Engineer: The target is a bacterial DUF4440 domain-containing protein: MKKTFKAILILGLCICSCKKSLTSSNQNLITNDSLQLVELILDREQAMIKKDVDLVMSQFSDDATWINSQGYLFEGKRELGKFHSMFFENDSLNYYYEIGIPKIRFLDHNSALAYYSWKMFWIKKENPADTTFKEIGLMTLNAQKEKGKWQWTAITNQHTPWFFNEVKPVQIE

The starting design is a 64-residue minibinder: MKEYARKMLEMKNRQQLIQLYQDMTYSVYDEPQDTSWLESKSREELVEIVMKLIEDHGAYGFFL

This is the structural model for those sequences.
Amino acid sequence: MKKTFKAILILGLCICSCKKSLTSSNQNLITNDSLQLVELILDREQAMIKKDVDLVMSQFSDDATWINSQGYLFEGKRELGKFHSMFFENDSLNYYYEIGIPKIRFLDHNSALAYYSWKMFWIKKENPADTTFKEIGLMTLNAQKEKGKWQWTAITNQHTPWFFNEVKPVQIE
Amino acid sequence: MKEYARKMLEMKNRQQLIQLYQDMTYSVYDEPQDTSWLESKSREELVEIVMKLIEDHGAYGFFL
């Protein structure tokens, strides 16, 4: 009985390996780069929560640009890094994110556009249940793949203000 | 962040500053606030009013 159970387990592992291989093959043909880009988005969220400038900047090309929610253009990692350092100096507040499902559009094998909606909830460290304000918006990201790694090369962040219950911003779900 | 936020506000006209104030107060209070009292304010006064709202609530996320 134990030897028969081991043989069944080995057969089950082979079946799981075959399914994993087929899934990996499909992902490699269609979605592997999409998964990497989604991981970059999630990793950025974690880096912002950790307030880790080097981790945030690691995702950007050296000449990356950022247009912030107020329409200001930042050029290059040094300007972006300085801005994020100043942004993280506010020790009394924390935040968390909820993001929509990212939409990825490939232009070619090494170029992509990513779009996602975001909600940001700001809380006081001393009273995490007290949300001080909420924000919503959309992010458009241009990505390039170099040496097998995807990086952000241009970002536009846009607030989508919530005016009233009767009027809602259009968002990418 | 104060210096950057003020610089960006200085680039706005009165109508943009009033609109930003309304958007921020909606983000803070979950309801629109009456902005009629802002109509008599100069652009320079509006910059300071918005800066105070930002500082009181830590609303620097509007500049990401």

How does it sit?

Analyst: The binder's first helix lies along target Tyr72, Phe74 and Met86, and its second reaches Phe133, Lys134 and Trp162. Its C-terminal residues form backbone hydrogen bonds with target Asn68, Ser69 and Gln70, and its Leu64 nestles among target Met48, Phe87 and Met120. All structures and binding effects here are computed, and only experiments could confirm them.

Engineer: With that design as the baseline, what about Val28 to Leu, Glu31 to Ser, Gly61 to Ala and Leu64 to Phe?

Analyst: Besides Leu64's pocket contacts, Val28 touches target Phe133, Gly61 grazes the target and Glu31 is free. The mutant scores level with the baseline and is not kept. Phe64 reaches target Trp66, Phe83 and His84, but binder Asp30 loses its salt bridge to target Lys134, so gains and losses may cancel.

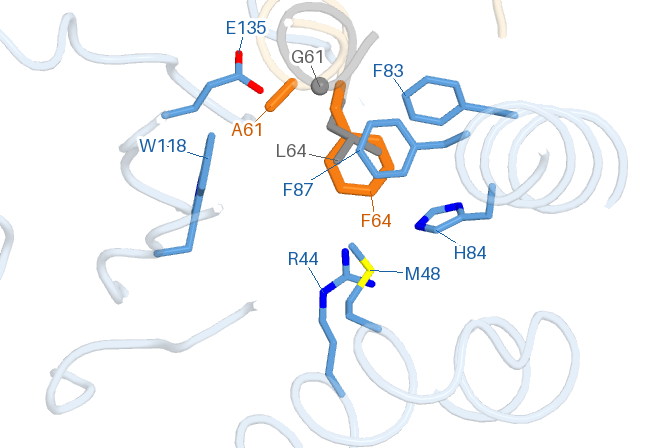
Leu64 to Phe and Gly61 to Ala near target Met48, Phe87 and Glu135, with old side chains gray, new ones orange and target residues blue. Only one of the repeated predictions is pictured each time, with dashes for its possible hydrogen bonds; only those that persist from model to model count as bonds in the text.

Engineer: Tyr4 to Leu, Lys12 to Glu, Asp23 to Tyr and Leu64 to Asp?

Analyst: Tyr4 meets target Met86, Lys12 hydrogen-bonds to Gln70, Asp23 touches Pro161, and Leu64 occupies the pocket. This mutant scores below the baseline, with no reliable placement. Burying a charge at 64 is a plausible cause, though not an isolated one.

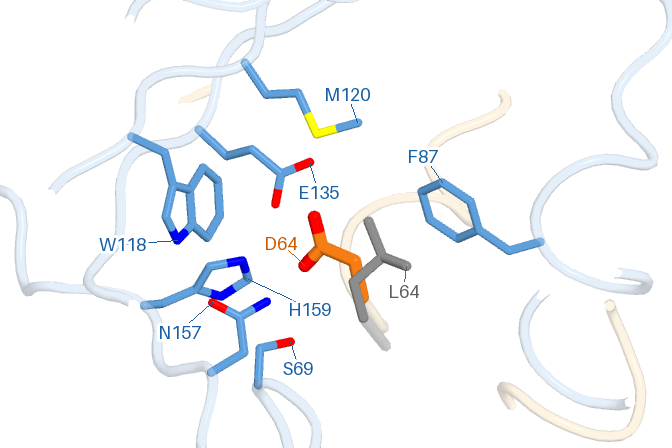
Leu64 to Asp near target Phe87, Met120 and Asn157.

Engineer: Leu64 to Tyr alone?

Analyst: Leucine offers the pocket a purely hydrophobic side chain. Tyrosine comes out ahead in the prediction and becomes the baseline. It contacts target Met48, Trp66, Phe83, His84 and Phe87, and hydrogen-bonds to Arg44 and His84. The ring probably fills the space better while its hydroxyl finds polar partners.

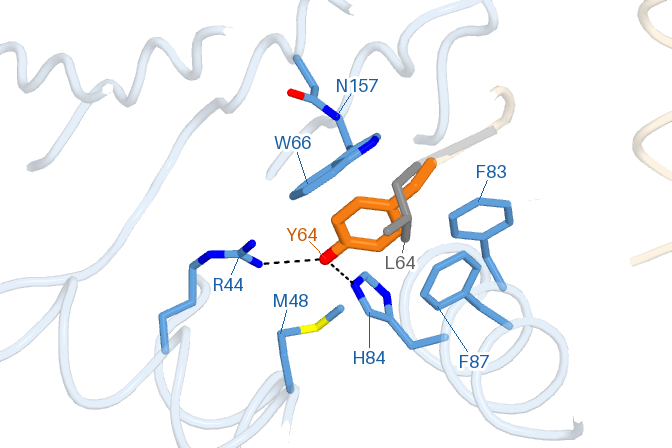
Leu64 to Tyr among target Arg44, Trp66, His84 and Phe87.

Engineer: Phe63 to Lys?

Analyst: Phe63 rests against target Gln70, its backbone bonded to Asn68. The mutant is far inferior by the score and has no dependable binding mode. This one mutation is enough, suggesting that a flexible, charged side chain cannot support the binder's tail here.

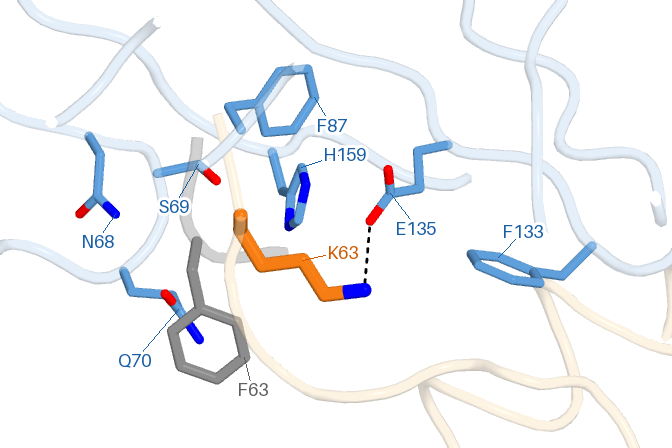
Phe63 to Lys beside target Asn68, Ser69 and Gln70.

Engineer: Met11 to Lys, Ser27 to Lys and Tyr64 to Gln?

Analyst: Met11 brushes target Tyr72, Ser27 bonds to the Lys134 backbone, and Tyr64 fills the pocket. The result scores far below the baseline, its position uncertain. Losing the ring may be responsible, as may putting lysine next to target Lys134.

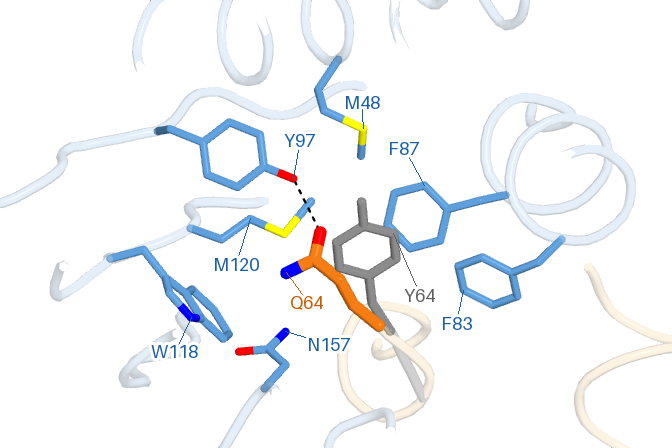
Tyr64 to Gln near target Met48, Phe83 and Phe87.

Engineer: Lys7 to Glu, Met8 to Leu, Asp23 to Ser and Phe62 to Tyr?

Analyst: Lys7 bonds to target Tyr72, Met8 spans Asn68, Gln70, Tyr72 and Phe74, Asp23 touches Pro161, and Phe62 lies against Glu135 and His159. The mutant falls behind in the prediction. Tyr62 adds target Phe133, but Glu7 disengages and Leu8 misses Asn68 and Phe74, so the first helix may sit less snugly.

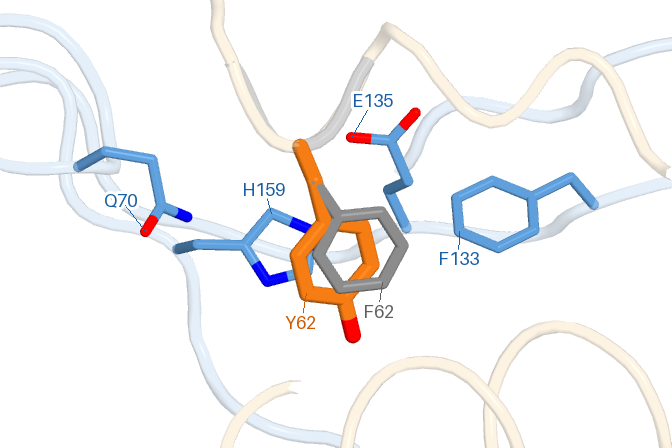
Phe62 to Tyr near target Phe133, Glu135 and His159.

Engineer: Gly58 to Asp, Ala59 to Leu and Phe62 to Tyr?

Analyst: Gly58 skims target Asn90 and Leu93, Ala59 touches Phe133, and Phe62 sits as before. The mutant is superior by the score, and all three mutations carry forward. Asp58 hydrogen-bonds to target Asn90 and meets Leu93, while Leu59 and Tyr62 both contact Phe133. The new bond and fuller cover of that ring probably help, but the credit cannot be divided.

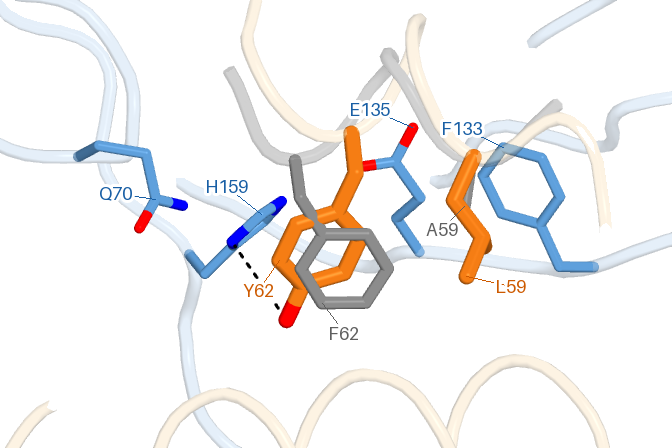
Phe62 to Tyr and Ala59 to Leu near target Phe133, Glu135 and His159.

Engineer: Ser27 to Ala?

Analyst: Ser27 bonds to the target Lys134 backbone through both its hydroxyl and its own backbone. The mutant ties, so the baseline stays. Alanine keeps the backbone bond and touches target Phe133, which suggests the hydroxyl is dispensable.

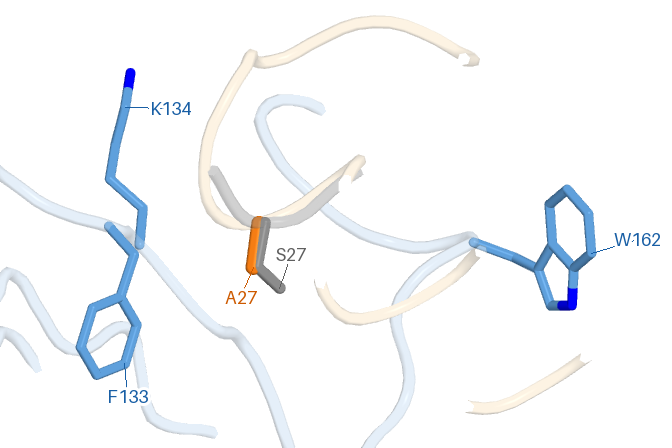
Ser27 to Ala beside target Phe133 and Lys134.

Engineer: Tyr4 to Pro, Ser27 to Gly, Phe63 to His and Tyr64 to Asn?

Analyst: Tyr4 now lies against target Phe74, Phe83 and Met86, and the others hold Lys134, Gln70 and the pocket, respectively. This comes out far behind in the prediction, with no trustworthy docking. Both terminal residues become more polar, and proline and glycine can destabilize helices, so several causes are possible.

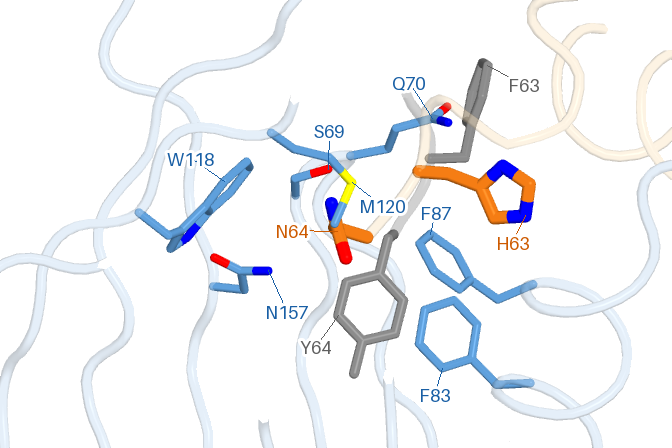
Tyr64 to Asn and Phe63 to His near target Gln70, Phe83 and Phe87.

Engineer: Met11 to Gln, Asp58 to Asn, Leu59 to Val and Tyr64 to Ala?

Analyst: In order, these engage target Tyr72, Asn90, Phe133 and the pocket. The mutant scores far below the baseline and cannot be placed reliably. Alanine would leave the pocket largely empty, which is my main suspect.

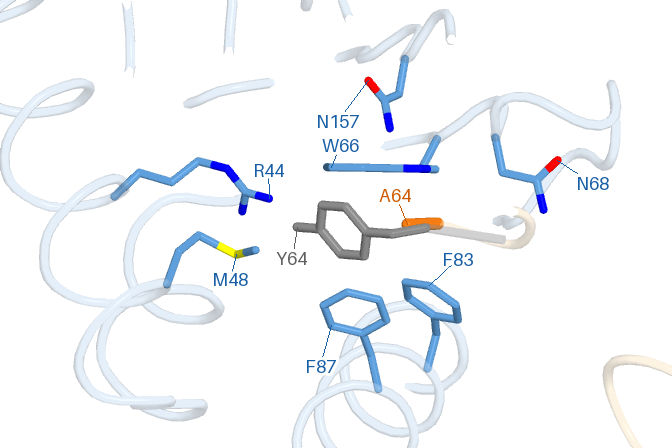
Tyr64 to Ala near target Met48, Trp66 and Phe87.

Engineer: Tyr4 to Trp, Asp30 to Asn and Phe63 to Met?

Analyst: Tyr4 covers the patch around target Phe74, Asp30 pairs with Lys134, and Phe63 leans on Gln70. The score is about unchanged, as is the baseline. The salt bridge goes, but Trp4 contacts target Tyr72, Phe74 and Met86, and Met63 preserves phenylalanine's contacts. Position 63 apparently need not be aromatic.

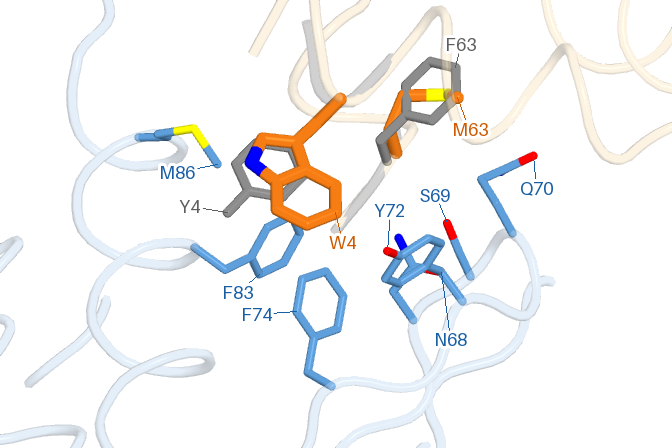
Tyr4 to Trp and Phe63 to Met near target Gln70, Tyr72, Phe74 and Met86.

Engineer: Lys7 to Glu, Tyr26 to Asp, Ser40 to Asp and Tyr64 to Ile?

Analyst: Lys7 binds target Tyr72, Tyr26 meets Trp162 and Phe163, Ser40 has no lasting contact, and Tyr64 holds the pocket. The mutant is far inferior by the score, with no convincing pose. Isoleucine lacks tyrosine's reach and hydroxyl, but leucine did dock, so branching at 64 or losing the ring at 26 may also matter.

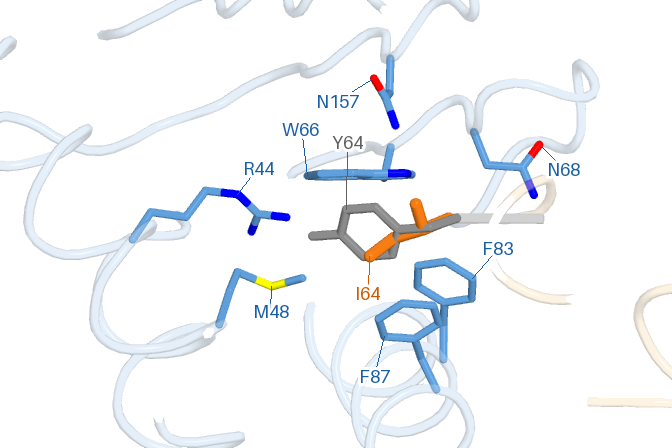
Tyr64 to Ile near target Arg44, Met48 and Phe87.

Engineer: Tyr4 to Pro, Lys12 to Arg, Val28 to Gln and Leu59 to Phe?

Analyst: Tyr4 sits on its hydrophobic patch, Lys12 bonds to target Gln70, and Val28 grazes Phe133, which Leu59 contacts. The mutant lands far behind in the prediction. Arg12 and Phe59 keep their partners, but Pro4 retains only target Met86, and binder Met1, Met8 and Asp58 also lose contacts. Proline may be unsettling the first helix.

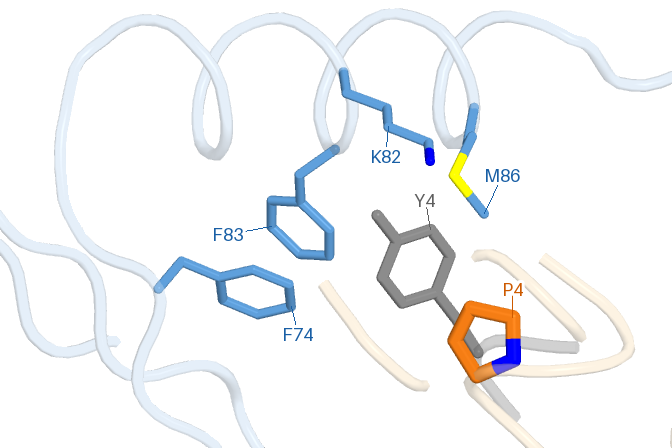
Tyr4 to Pro near target Phe74, Phe83 and Met86.

Engineer: Lys7 to Glu by itself?

Analyst: Lys7 touches and hydrogen-bonds to target Tyr72. The mutant scores on a par with the baseline and is not adopted. Glutamate also makes a hydrogen bond there, so the sign of the charge seems unimportant.

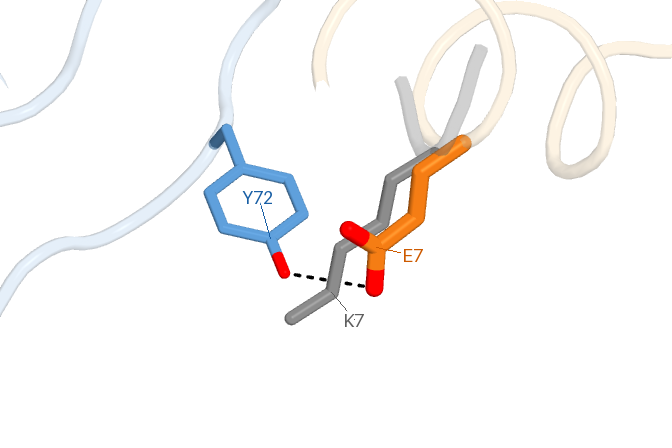
Lys7 to Glu beside target Tyr72.

Engineer: Lys7 to Tyr, Asp23 to Leu and Phe63 to Ile?

Analyst: These touch target Tyr72, Phe163 and Gln70, respectively. By the score, the mutant is inferior. Tyr7 loses the hydrogen bond, Leu23 shifts to target Pro161, and Ile63 keeps the old contacts. The missing bond may contribute, but the contacts do not settle it.

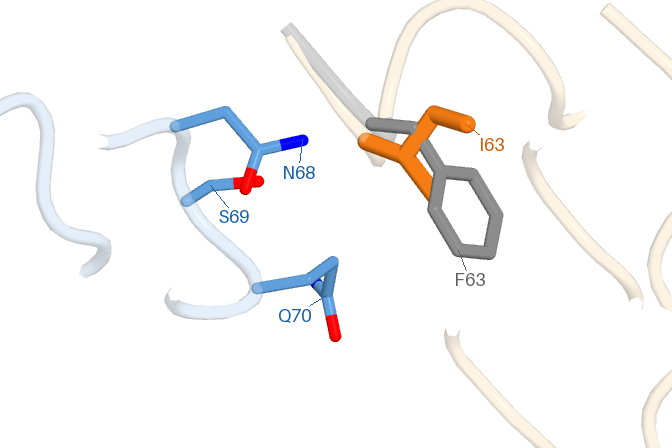
Phe63 to Ile beside target Asn68, Ser69 and Gln70.

Engineer: Asp23 to Glu, Val28 to Leu and Gly61 to Leu?

Analyst: Asp23 meets target Phe163, Val28 skims Phe133, and Gly61 lies near Phe87 and Trp122. The mutant scores below the baseline. Leu61 reaches target Phe87, Tyr95 and Trp122, and Leu28 reaches Phe133, yet binder Met1 and Met8 lose contacts. The added bulk may nudge the first helix out of place.

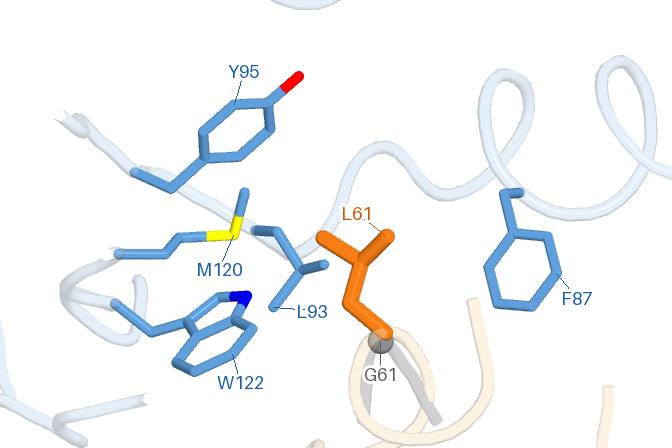
Gly61 to Leu near target Phe87, Tyr95 and Trp122.

Engineer: Lys7 to Glu, Ser27 to Ala, Asp30 to Glu and Ile54 to Thr?

Analyst: Lys7 bonds to target Tyr72, Ser27 and Asp30 hold Lys134, and Ile54 makes no persistent contact. This scores above the baseline and replaces it. Glu7 keeps its bond, Ala27 adds target Phe133, and the longer Glu30 lies along Lys134 while keeping the salt bridge. The first two were neutral alone, which points to Glu30, the noncontacting Thr54 or the combination.

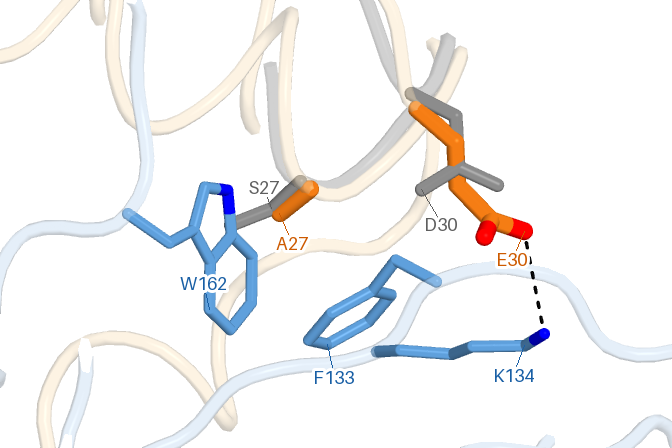
Ser27 to Ala and Asp30 to Glu beside target Phe133 and Lys134.

Engineer: Met8 to Phe, Lys12 to Arg, Gly61 to Ala and Tyr62 to Lys?

Analyst: Met8 stretches from target Asn68 to Phe83, Lys12 bonds to Gln70, Gly61 brushes Trp122, and Tyr62 covers Phe133, Glu135 and His159. The mutant comes out far behind in the prediction. Lys62 gains a salt bridge to target Glu135 but loses Phe133 and His159, Phe8 misses Asn68, and binder Ala27 loses its backbone bond. The new charge pair probably cannot make up for those losses.

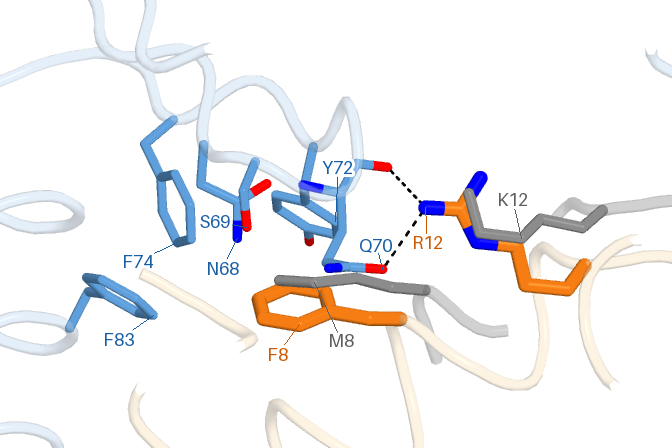
Met8 to Phe and Lys12 to Arg near target Gln70, Tyr72 and Phe74.

Engineer: Which design is best overall?

Analyst: The one combining Lys7 to Glu, Ser27 to Ala, Asp30 to Glu, Ile54 to Thr, Gly58 to Asp, Ala59 to Leu, Phe62 to Tyr and Leu64 to Tyr. It scores far above the start, with a confidently predicted interface.

Its sequence is: MKEYAREMLEMKNRQQLIQLYQDMTYAVYEEPQDTSWLESKSREELVEIVMKLTEDHDLYGYFY

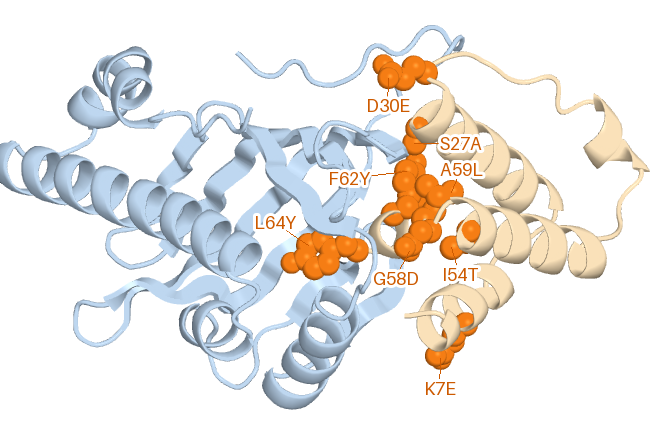
The final complex, with the target pale blue, the binder pale orange and side chains that differ from the start as orange spheres.

Engineer: What does this target want from a binder?

Analyst: Most clearly, the predictions favor tyrosine at binder position 64, filling an aromatic pocket and bonding to target Arg44 and His84. They also favor phenylalanine or methionine at 63 and a ring at 62, with the tail's backbone bonded to target Asn68 and Ser69.

On evidence mostly from combined mutations, they favor binder Leu59 and Ala27 against target Phe133, Asp58 toward Asn90, and Glu30 along Lys134. The first helix does best with an aromatic at 4, a hydrogen-bonding side chain at 7 and methionine at 8.

The predictions disfavor lysine at 63. Less certainly, they argue against small, charged or amide side chains or isoleucine at 64, lysine at 62, bulk at 61 and proline at 4.